The target is 5-formyltetrahydrofolate cyclo-ligase from Betaproteobacteria.

Target sequence: MSNEPLMAEPPPDSPDKSLWRKWLLRSRLSLLPEERQKFEKQMADALSARAVTEGWQRVLVFLPWKGEPDLVMVWRAWHKRGIALGLPVVQAHDAPLQLTDWTPGSPMLKDLMGLPAPFVEDLSTSNAQFDTWVVPCVGVDQLGYRLGAGKGFYDRTIAHREARGLARPRIYGVTFSSSLMPMPIAEPHDLRLDAVLTERGWRDF

Starting minibinder: MIKALEIMTIKEYEEFLKDKGFKIVLFLQYSEDTILVLVRNSKGIVLYYVIDEKTDKAILVSKEEFLKLVKEAEAR

Here is the predicted structure of the unmutated complex.
Amino acid sequence: MSNEPLMAEPPPDSPDKSLWRKWLLRSRLSLLPEERQKFEKQMADALSARAVTEGWQRVLVFLPWKGEPDLVMVWRAWHKRGIALGLPVVQAHDAPLQLTDWTPGSPMLKDLMGLPAPFVEDLSTSNAQFDTWVVPCVGVDQLGYRLGAGKGFYDRTIAHREARGLARPRIYGVTFSSSLMPMPIAEPHDLRLDAVLTERGWRDF
Amino acid sequence: MIKALEIMTIKEYEEFLKDKGFKIVLFLQYSEDTILVLVRNSKGIVLYYVIDEKTDKAILVSKEEFLKLVKEAEAR
């Protein structure tokens, strides 16, 4: 039998973001475990190589949620090499993300969205800055615009930082190649990536 | 044995949070009926609670006791 994803339904025939989110989320959850592990290995190798080439020192990362690429072994390897890591924490429904230093293996709680968050006593006073953001994407359009889960957290966080005159980090999306969208659907406020990584390699924008 | 600093009902806890402007920031399910909750107000004051739904108690604890309970829950 074929090892292809078990997607029975065609992709949306509309530029509607909500329809695309639903379809793409279902599509990535349908990846077979063996194929997913192969793709994650390819992505991990390419991600690690670029980190060396560009000299990443402080990296905002993520923990995988609902079929996102699992790159935790890369995070652990980076930590062992002395790269400082951070995680985004949802502190309020309509606020920017709090960017919080993270040590793999440290005690973890849940944020307001039920996502893993580092135990930190004073989230509001964290001034953690990260020179590179590695962000999960539901999709990425042809112009490099990120399609997220629909809550706008990364978009608001970048906008908040820009309003305060903070330097823009390198912002790299990670997703599977099946989540590269065939046409632009971005709106003016969507987050534009500097590059996206899939199992097929990097694409700069 | 939980080392409590203060004990109130869950309703009293909810009213206290509202009256003093505290919001839940982080939480962790400790057991079926018990939730660990970190709350914070606009002044940055942080409080640590154990919410025991079976006994209808909200138990204020120290940071040290809270972290001990978090580590116990993770070990399960």
């Amino acid at each position: 039998m074929s090892n292809e994803p078990l997607m029975a339904e065609p992709p949306p025939d509309s530029p509607d973001k909500s329809l695309w989110r639903k379809w793409l989320l279902r599509s990535r959850l349908s990846l077979l475990p063996e194929e997913r592990q192969k793709f994650e290995k390819q992505m991990a190798d390419a991600l690690s190589a670029r980190a060396v080439t560009e000299g990443w020192q402080r990296v905002l990362v993520f923990l995988p949620w609902k079929g996102e690429p699992d790159l935790v072994m890369v995070w652990r390897a980076w930590h062992k090499r002395g790269i400082a890591l951070g995680l985004p924490v949802v502190q309020a429904h309509d606020a920017p993300l709090q960017l919080t230093d993270w040590t793999p293996g440290s005690p973890m709680l849940k944020d307001l969205m039920g996502l893993p968050a580092p135990f930190v006593e004073d989230l509001s006073t964290s001034n953690a800055q990260f020179d590179t953001w590695v962000v999960p994407c539901v999709g990425v359009d042809q112009l490099g615009y990120r399609l997220g889960a629909g809550k706008g957290f990364y978009d608001r966080t970048i906008a908040h930082r820009e309003a305060r005159g903070l330097a823009r980090p390198r912002i790299y999306g990670v997703t599977f190649s099946s989540s590269l969208m065939p046409m632009p659907i971005a709106e003016p406020h969507d987050l534009r990536l500097d590059a996206v990584l899939t199992e097929r390699g990097w694409r700069d924008f | 044995m939980i080392k409590a600093l203060e004990i109130m009902t869950i309703k009293e806890y909810e009213e206290f949070l509202k009256d003093k402007g505290f919001k839940i920031v982080l939480f962790l399910q400790y057991s079926e009926d018990t939730i660990l909750v970190l709350v914070r107000n606009s002044k940055g004051i942080v409080l640590y609670y154990v919410i025991d739904e079976k006994t209808d108690k909200a138990i204020l604890v120290s940071k040290e006791e809270f972290l001990k309970l978090v580590k116990e829950a993770e070990a399960r």

All structures and binding effects described here are computed predictions, not measurements.

## Design 1: position 27

The binder's Phe27, on its second strand, rests against target Lys110 and shares a backbone hydrogen bond with it. What does isoleucine in place of Phe27 do?

Prediction: Affinity falls in the model, and no reliable pose emerges. The flat ring may support this strand pairing better than a branched side chain. The starting design remains the baseline.

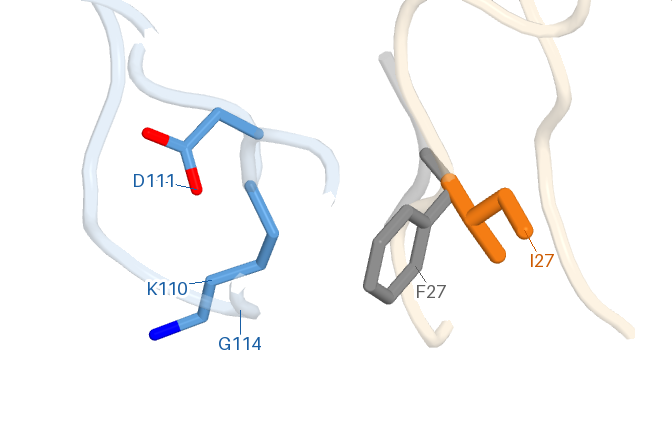
Isoleucine in place of Phe27, overlaid on the earlier pose near target Lys110, with the old side chain gray, the new one orange and target residues blue. Here and below, any dashes link polar atoms that lie close in one sampled model; the text counts only contacts that most of the models share.

## Design 2: positions 25, 26 and 71

Binder Val25 touches target Leu123, Leu26 touches target Leu109, Asp111 and Leu123, and Lys71 meets target Pro107. What about alanine in place of Val25, glutamine in place of Leu26 and arginine in place of Lys71?

Prediction: Predicted affinity rises, making this the baseline. Ala25 and Arg71 only graze the target, while Gln26 keeps Leu109 and hydrogen-bonds to the target backbone at Pro118 and Val120. Those bonds plausibly help, though the replacements are not tested separately.

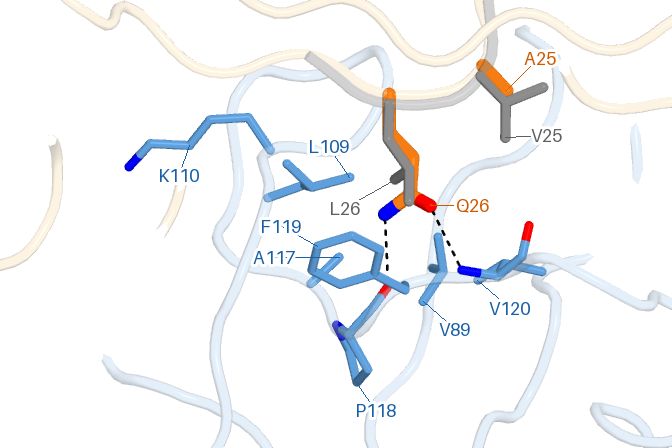
Glutamine at 26 and alanine at 25, with target Leu109, Pro118 and Val120.

## Design 3: position 27

Can lysine in place of Phe27 take over the binder's contact with target Lys110?

Prediction: It underperforms badly in silico, with no dependable pose, and is dropped. Losing the ring and putting like charges together may both hurt.

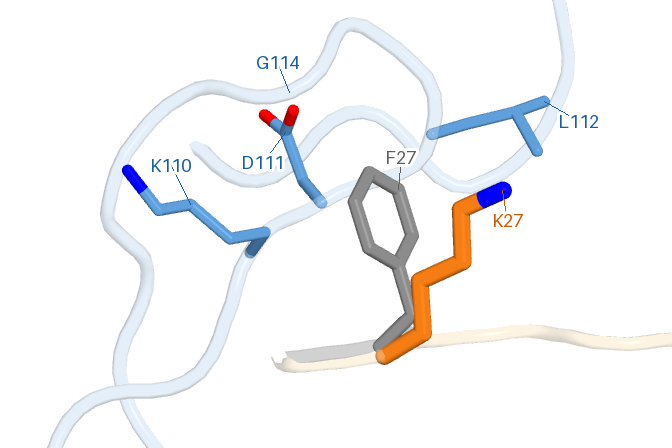
Lysine in place of Phe27, near target Lys110 and Asp111.

## Design 4: positions 24, 26 and 40

Binder Ile24 brushes target Leu112, Gln26 bonds to the target backbone, and Arg40, on the third strand, bonds to target Val120 and touches Leu123. How do methionine in place of Ile24, lysine in place of Gln26 and histidine in place of Arg40 fare?

Prediction: Predicted affinity holds about level, and the baseline stays. Lys26 preserves both backbone bonds, Met24 still only brushes Leu112, and His40 loses the bond to Val120. Added contacts with target Leu109 and Phe119 may compensate.

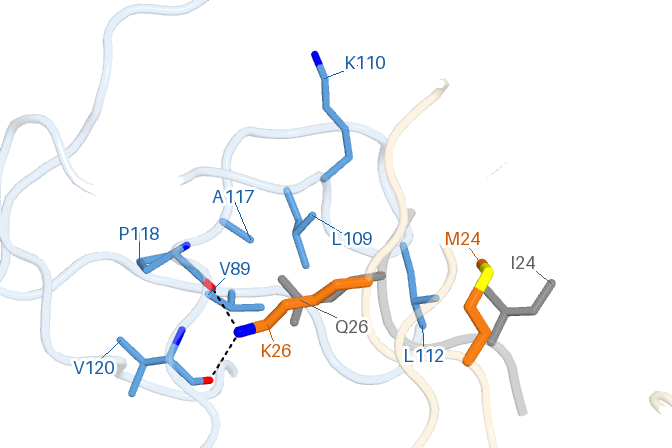
Lysine at 26 and methionine at 24, with target Leu112, Pro118 and Val120.

## Design 5: position 24

Binder Ile24 hardly reaches target Leu112. Does leucine in place of Ile24 matter?

Prediction: This design outperforms the baseline in silico and succeeds it. Leu24 settles against Leu112, probably because branching farther from the backbone puts its methyl groups within reach.

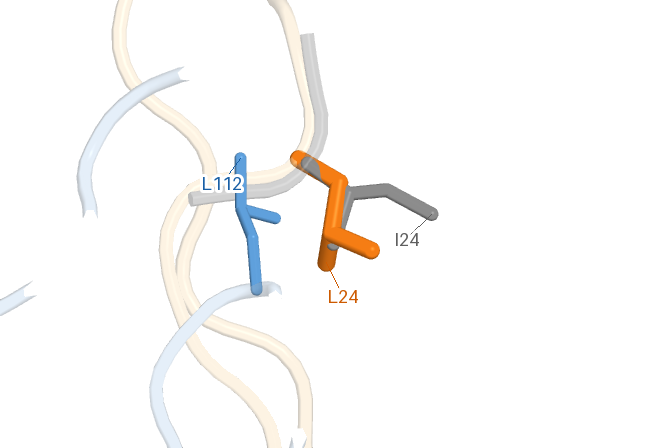
Leucine in place of Ile24, beside target Leu112.

## Design 6: position 48

On the binder's fourth strand, Tyr48 lies against target Phe119 and hydrogen-bonds to Glu121. What happens with leucine in place of Tyr48?

Prediction: Predicted affinity rises sharply, giving a new baseline. Leu48 gives up the bond but keeps Phe119, which binder Leu38 and Lys63 now also touch, while binder Val70 reaches target Leu109. The smaller side chain seems to let its neighbours close around the target's ring.

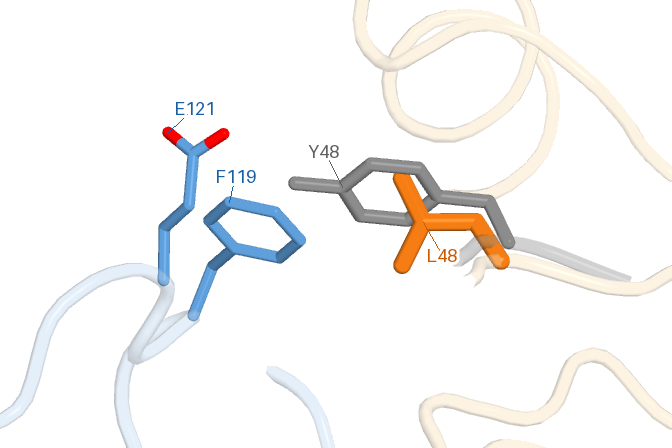
Leucine in place of Tyr48, with target Phe119 and Glu121.

## Design 7: positions 26, 27 and 48

Binder Gln26 bonds to target Pro118 and Val120, Phe27 pairs with target Lys110, and Leu48 touches target Phe119. What follows from isoleucine in place of Gln26, histidine in place of Phe27 and tyrosine in place of Leu48?

Prediction: A steep fall in predicted affinity leaves the baseline unchanged. No trustworthy pose appears. Isoleucine cannot make side-chain hydrogen bonds and tyrosine undoes the previous gain, but each replacement's share is unknown.

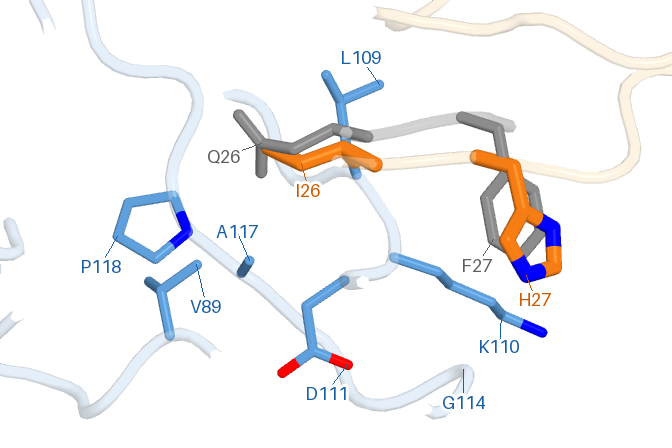
Isoleucine at 26 and histidine at 27, near target Lys110 and Pro118.

## Design 8: position 73

Ala73, in the binder's second helix, has no lasting target contact. Does valine in place of Ala73 register?

Prediction: Predicted affinity is essentially unchanged, and the replacement is not kept. Valine does not engage the target either.

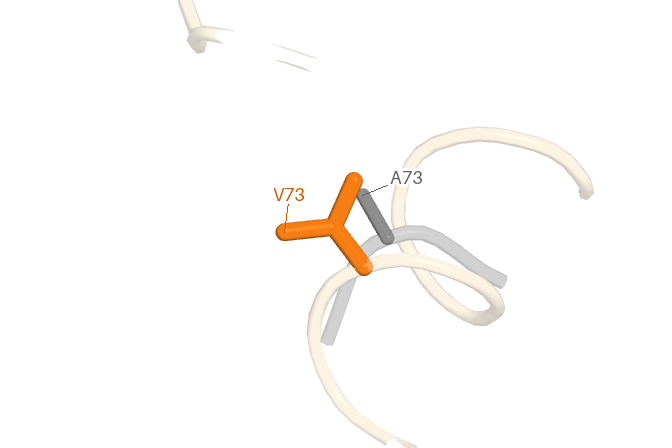
Valine in place of Ala73, with no target residue close enough to draw.

## Design 9: positions 38, 48 and 66

Binder Leu38, Leu48 and Phe66 all touch target Phe119, and Phe66 also meets Leu109. How about valine in place of Leu38, glutamine in place of Leu48 and tyrosine in place of Phe66?

Prediction: The trio underperforms heavily in silico, yields no reliable pose and is discarded. A shorter side chain and added polar groups probably suit this greasy patch poorly.

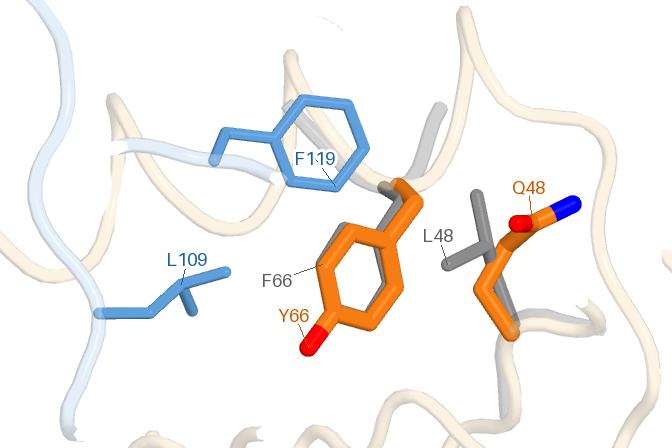
Tyrosine at 66 and glutamine at 48, with target Leu109 and Phe119.

## Design 10: positions 11, 27 and 47

Binder Lys11 and Leu47 make no steady target contact, while Phe27 rests on target Lys110. What comes of glutamate in place of Lys11, lysine in place of Phe27 and glutamate in place of Leu47?

Prediction: Predicted affinity falls, so the baseline stands. Neither glutamate engages the target. Lys27 retains the backbone bond but not the packing against Lys110, again suggesting that the ring matters.

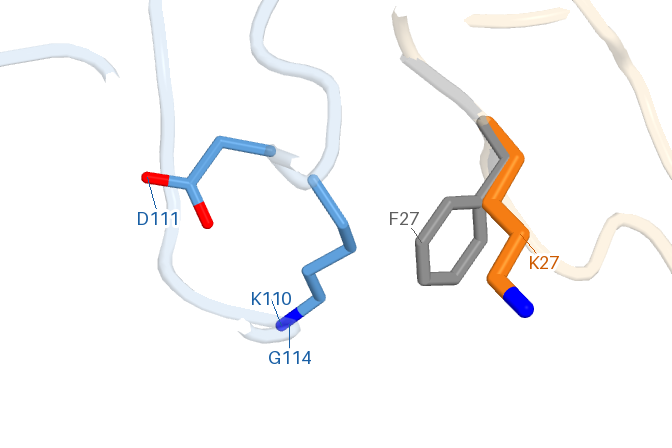
Lysine in place of Phe27, with target Lys110, Asp111 and Gly114.

## Design 11: position 26

Binder Gln26 bonds to the target backbone at Pro118 and Val120. Can glutamate in place of Gln26 do the same job?

Prediction: Glutamate underperforms in silico and is set aside. The Val120 bond survives, but the Pro118 bond disappears. Proline's backbone can only accept a hydrogen bond, so it likely needs a donor, which glutamine and lysine supply and charged glutamate does not.

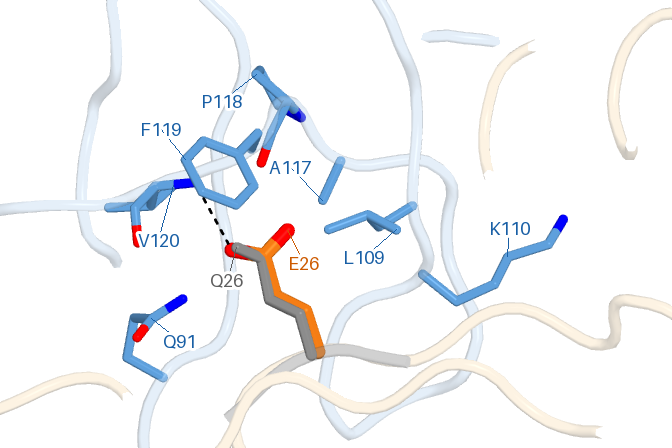
Glutamate in place of Gln26, with target Pro118 and Val120.

## Design 12: position 1

The binder's first residue has no regular contact with the target. What does serine in place of Met1 change?

Prediction: Predicted affinity stays about the same, as does the baseline. Serine also sits outside the interface.

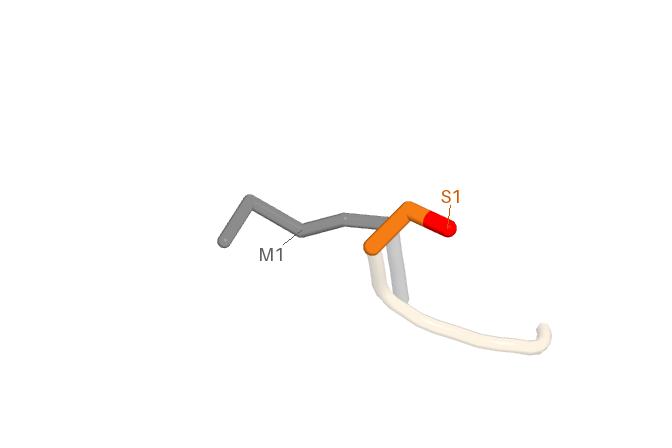
Serine in place of Met1, with no target residue near enough to show.

## Design 13: positions 38, 48 and 71

Binder Leu38 and Leu48 press on target Phe119, and Arg71 skims target Pro107. What is the effect of alanine in place of both leucines and glutamine in place of Arg71?

Prediction: Predicted affinity falls, and none is kept. Ala38 scarcely reaches Phe119, Ala48 loses contact, and Gln71 still skims Pro107. Binder Val46 now touches Phe119, but apparently cannot make up for the lost hydrophobic bulk.

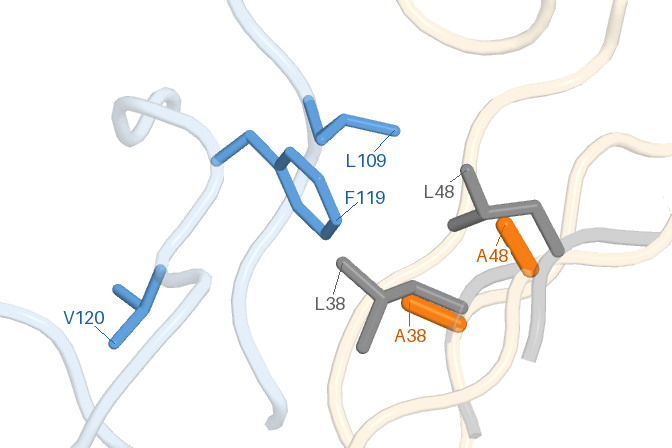
Alanines at 38 and 48, with target Leu109, Phe119 and Val120.

## Design 14: positions 26, 40 and 66

Binder Gln26 and Arg40 bond to the target backbone between Pro118 and Glu121, while Phe66 covers target Leu109 and Phe119. How do tyrosine in place of Gln26, tryptophan in place of Arg40 and alanine in place of Phe66 perform?

Prediction: They underperform by a wide margin in silico, with no credible pose, so the baseline holds. Bulky rings may disrupt the hydrogen bonds while alanine leaves a hollow, though these effects cannot be separated.

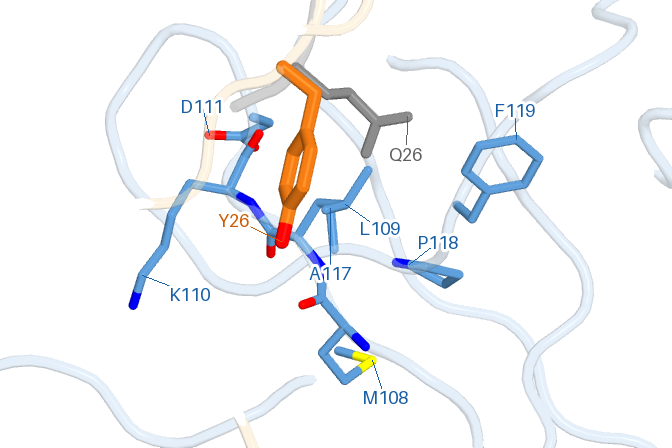
Tyrosine in place of Gln26, overlaid on the earlier pose near target Leu109 and Pro118.

## Design 15: positions 38, 73 and 74

Binder Leu38 touches target Phe119, Ala73 has no steady partner, and Glu74 bonds to the backbone of target Met108. What about methionine in place of Leu38, valine in place of Ala73 and glutamine in place of Glu74?

Prediction: Predicted affinity rises, and all three enter the baseline. Met38 reaches target Val120 as well as Phe119. Gln74 keeps the Met108 bond, touches target Pro107 and adds a backbone bond to Ser106, plausibly because its amide can donate. Val73 made little difference alone and still lacks a partner, so the gain probably lies with one or both of the others.

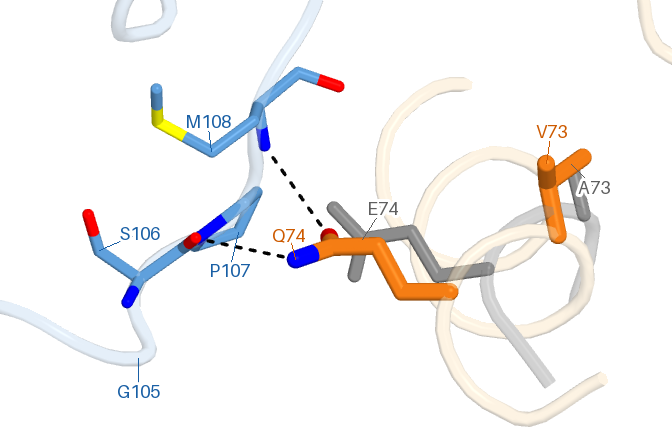
Glutamine at 74 and valine at 73, with target Ser106, Pro107 and Met108.

## What this target wants

Design 15 is the best overall, far outperforming the start in silico, with a confidently modelled interface.

Final sequence: MIKALEIMTIKEYEEFLKDKGFKLAQFLQYSEDTILVMVRNSKGIVLLYVIDEKTDKAILVSKEEFLKLVREVQAR

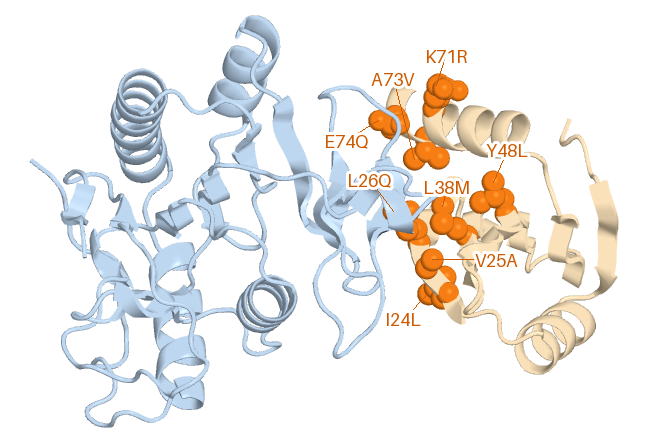
The final complex, with the target pale blue, the binder pale orange and side chains that differ from the start as orange spheres.

The predictions favor a snug hydrophobic cradle for target Phe119 and Leu109, built from binder Leu28, Met38, Leu48, Phe66, Leu67 and Val70. Leucine suits position 48 far better than tyrosine. Along the binder's second strand, they favor leucine at 24 against target Leu112 and phenylalanine at 27 against target Lys110.

The favored polar side chains can donate hydrogen bonds to the target's backbone: Gln26 at Pro118 and Val120, Arg40 at Val120 and Glu121, and Gln74 at Ser106 and Met108. The evidence is clearest at position 26, since 40 and 74 change only in combinations.

The predictions argue against isoleucine or lysine at 27, glutamate at 26, and combinations that shrink the cradle or make it polar. The lone replacements at 1 and 73, outside the interface, make little computed difference.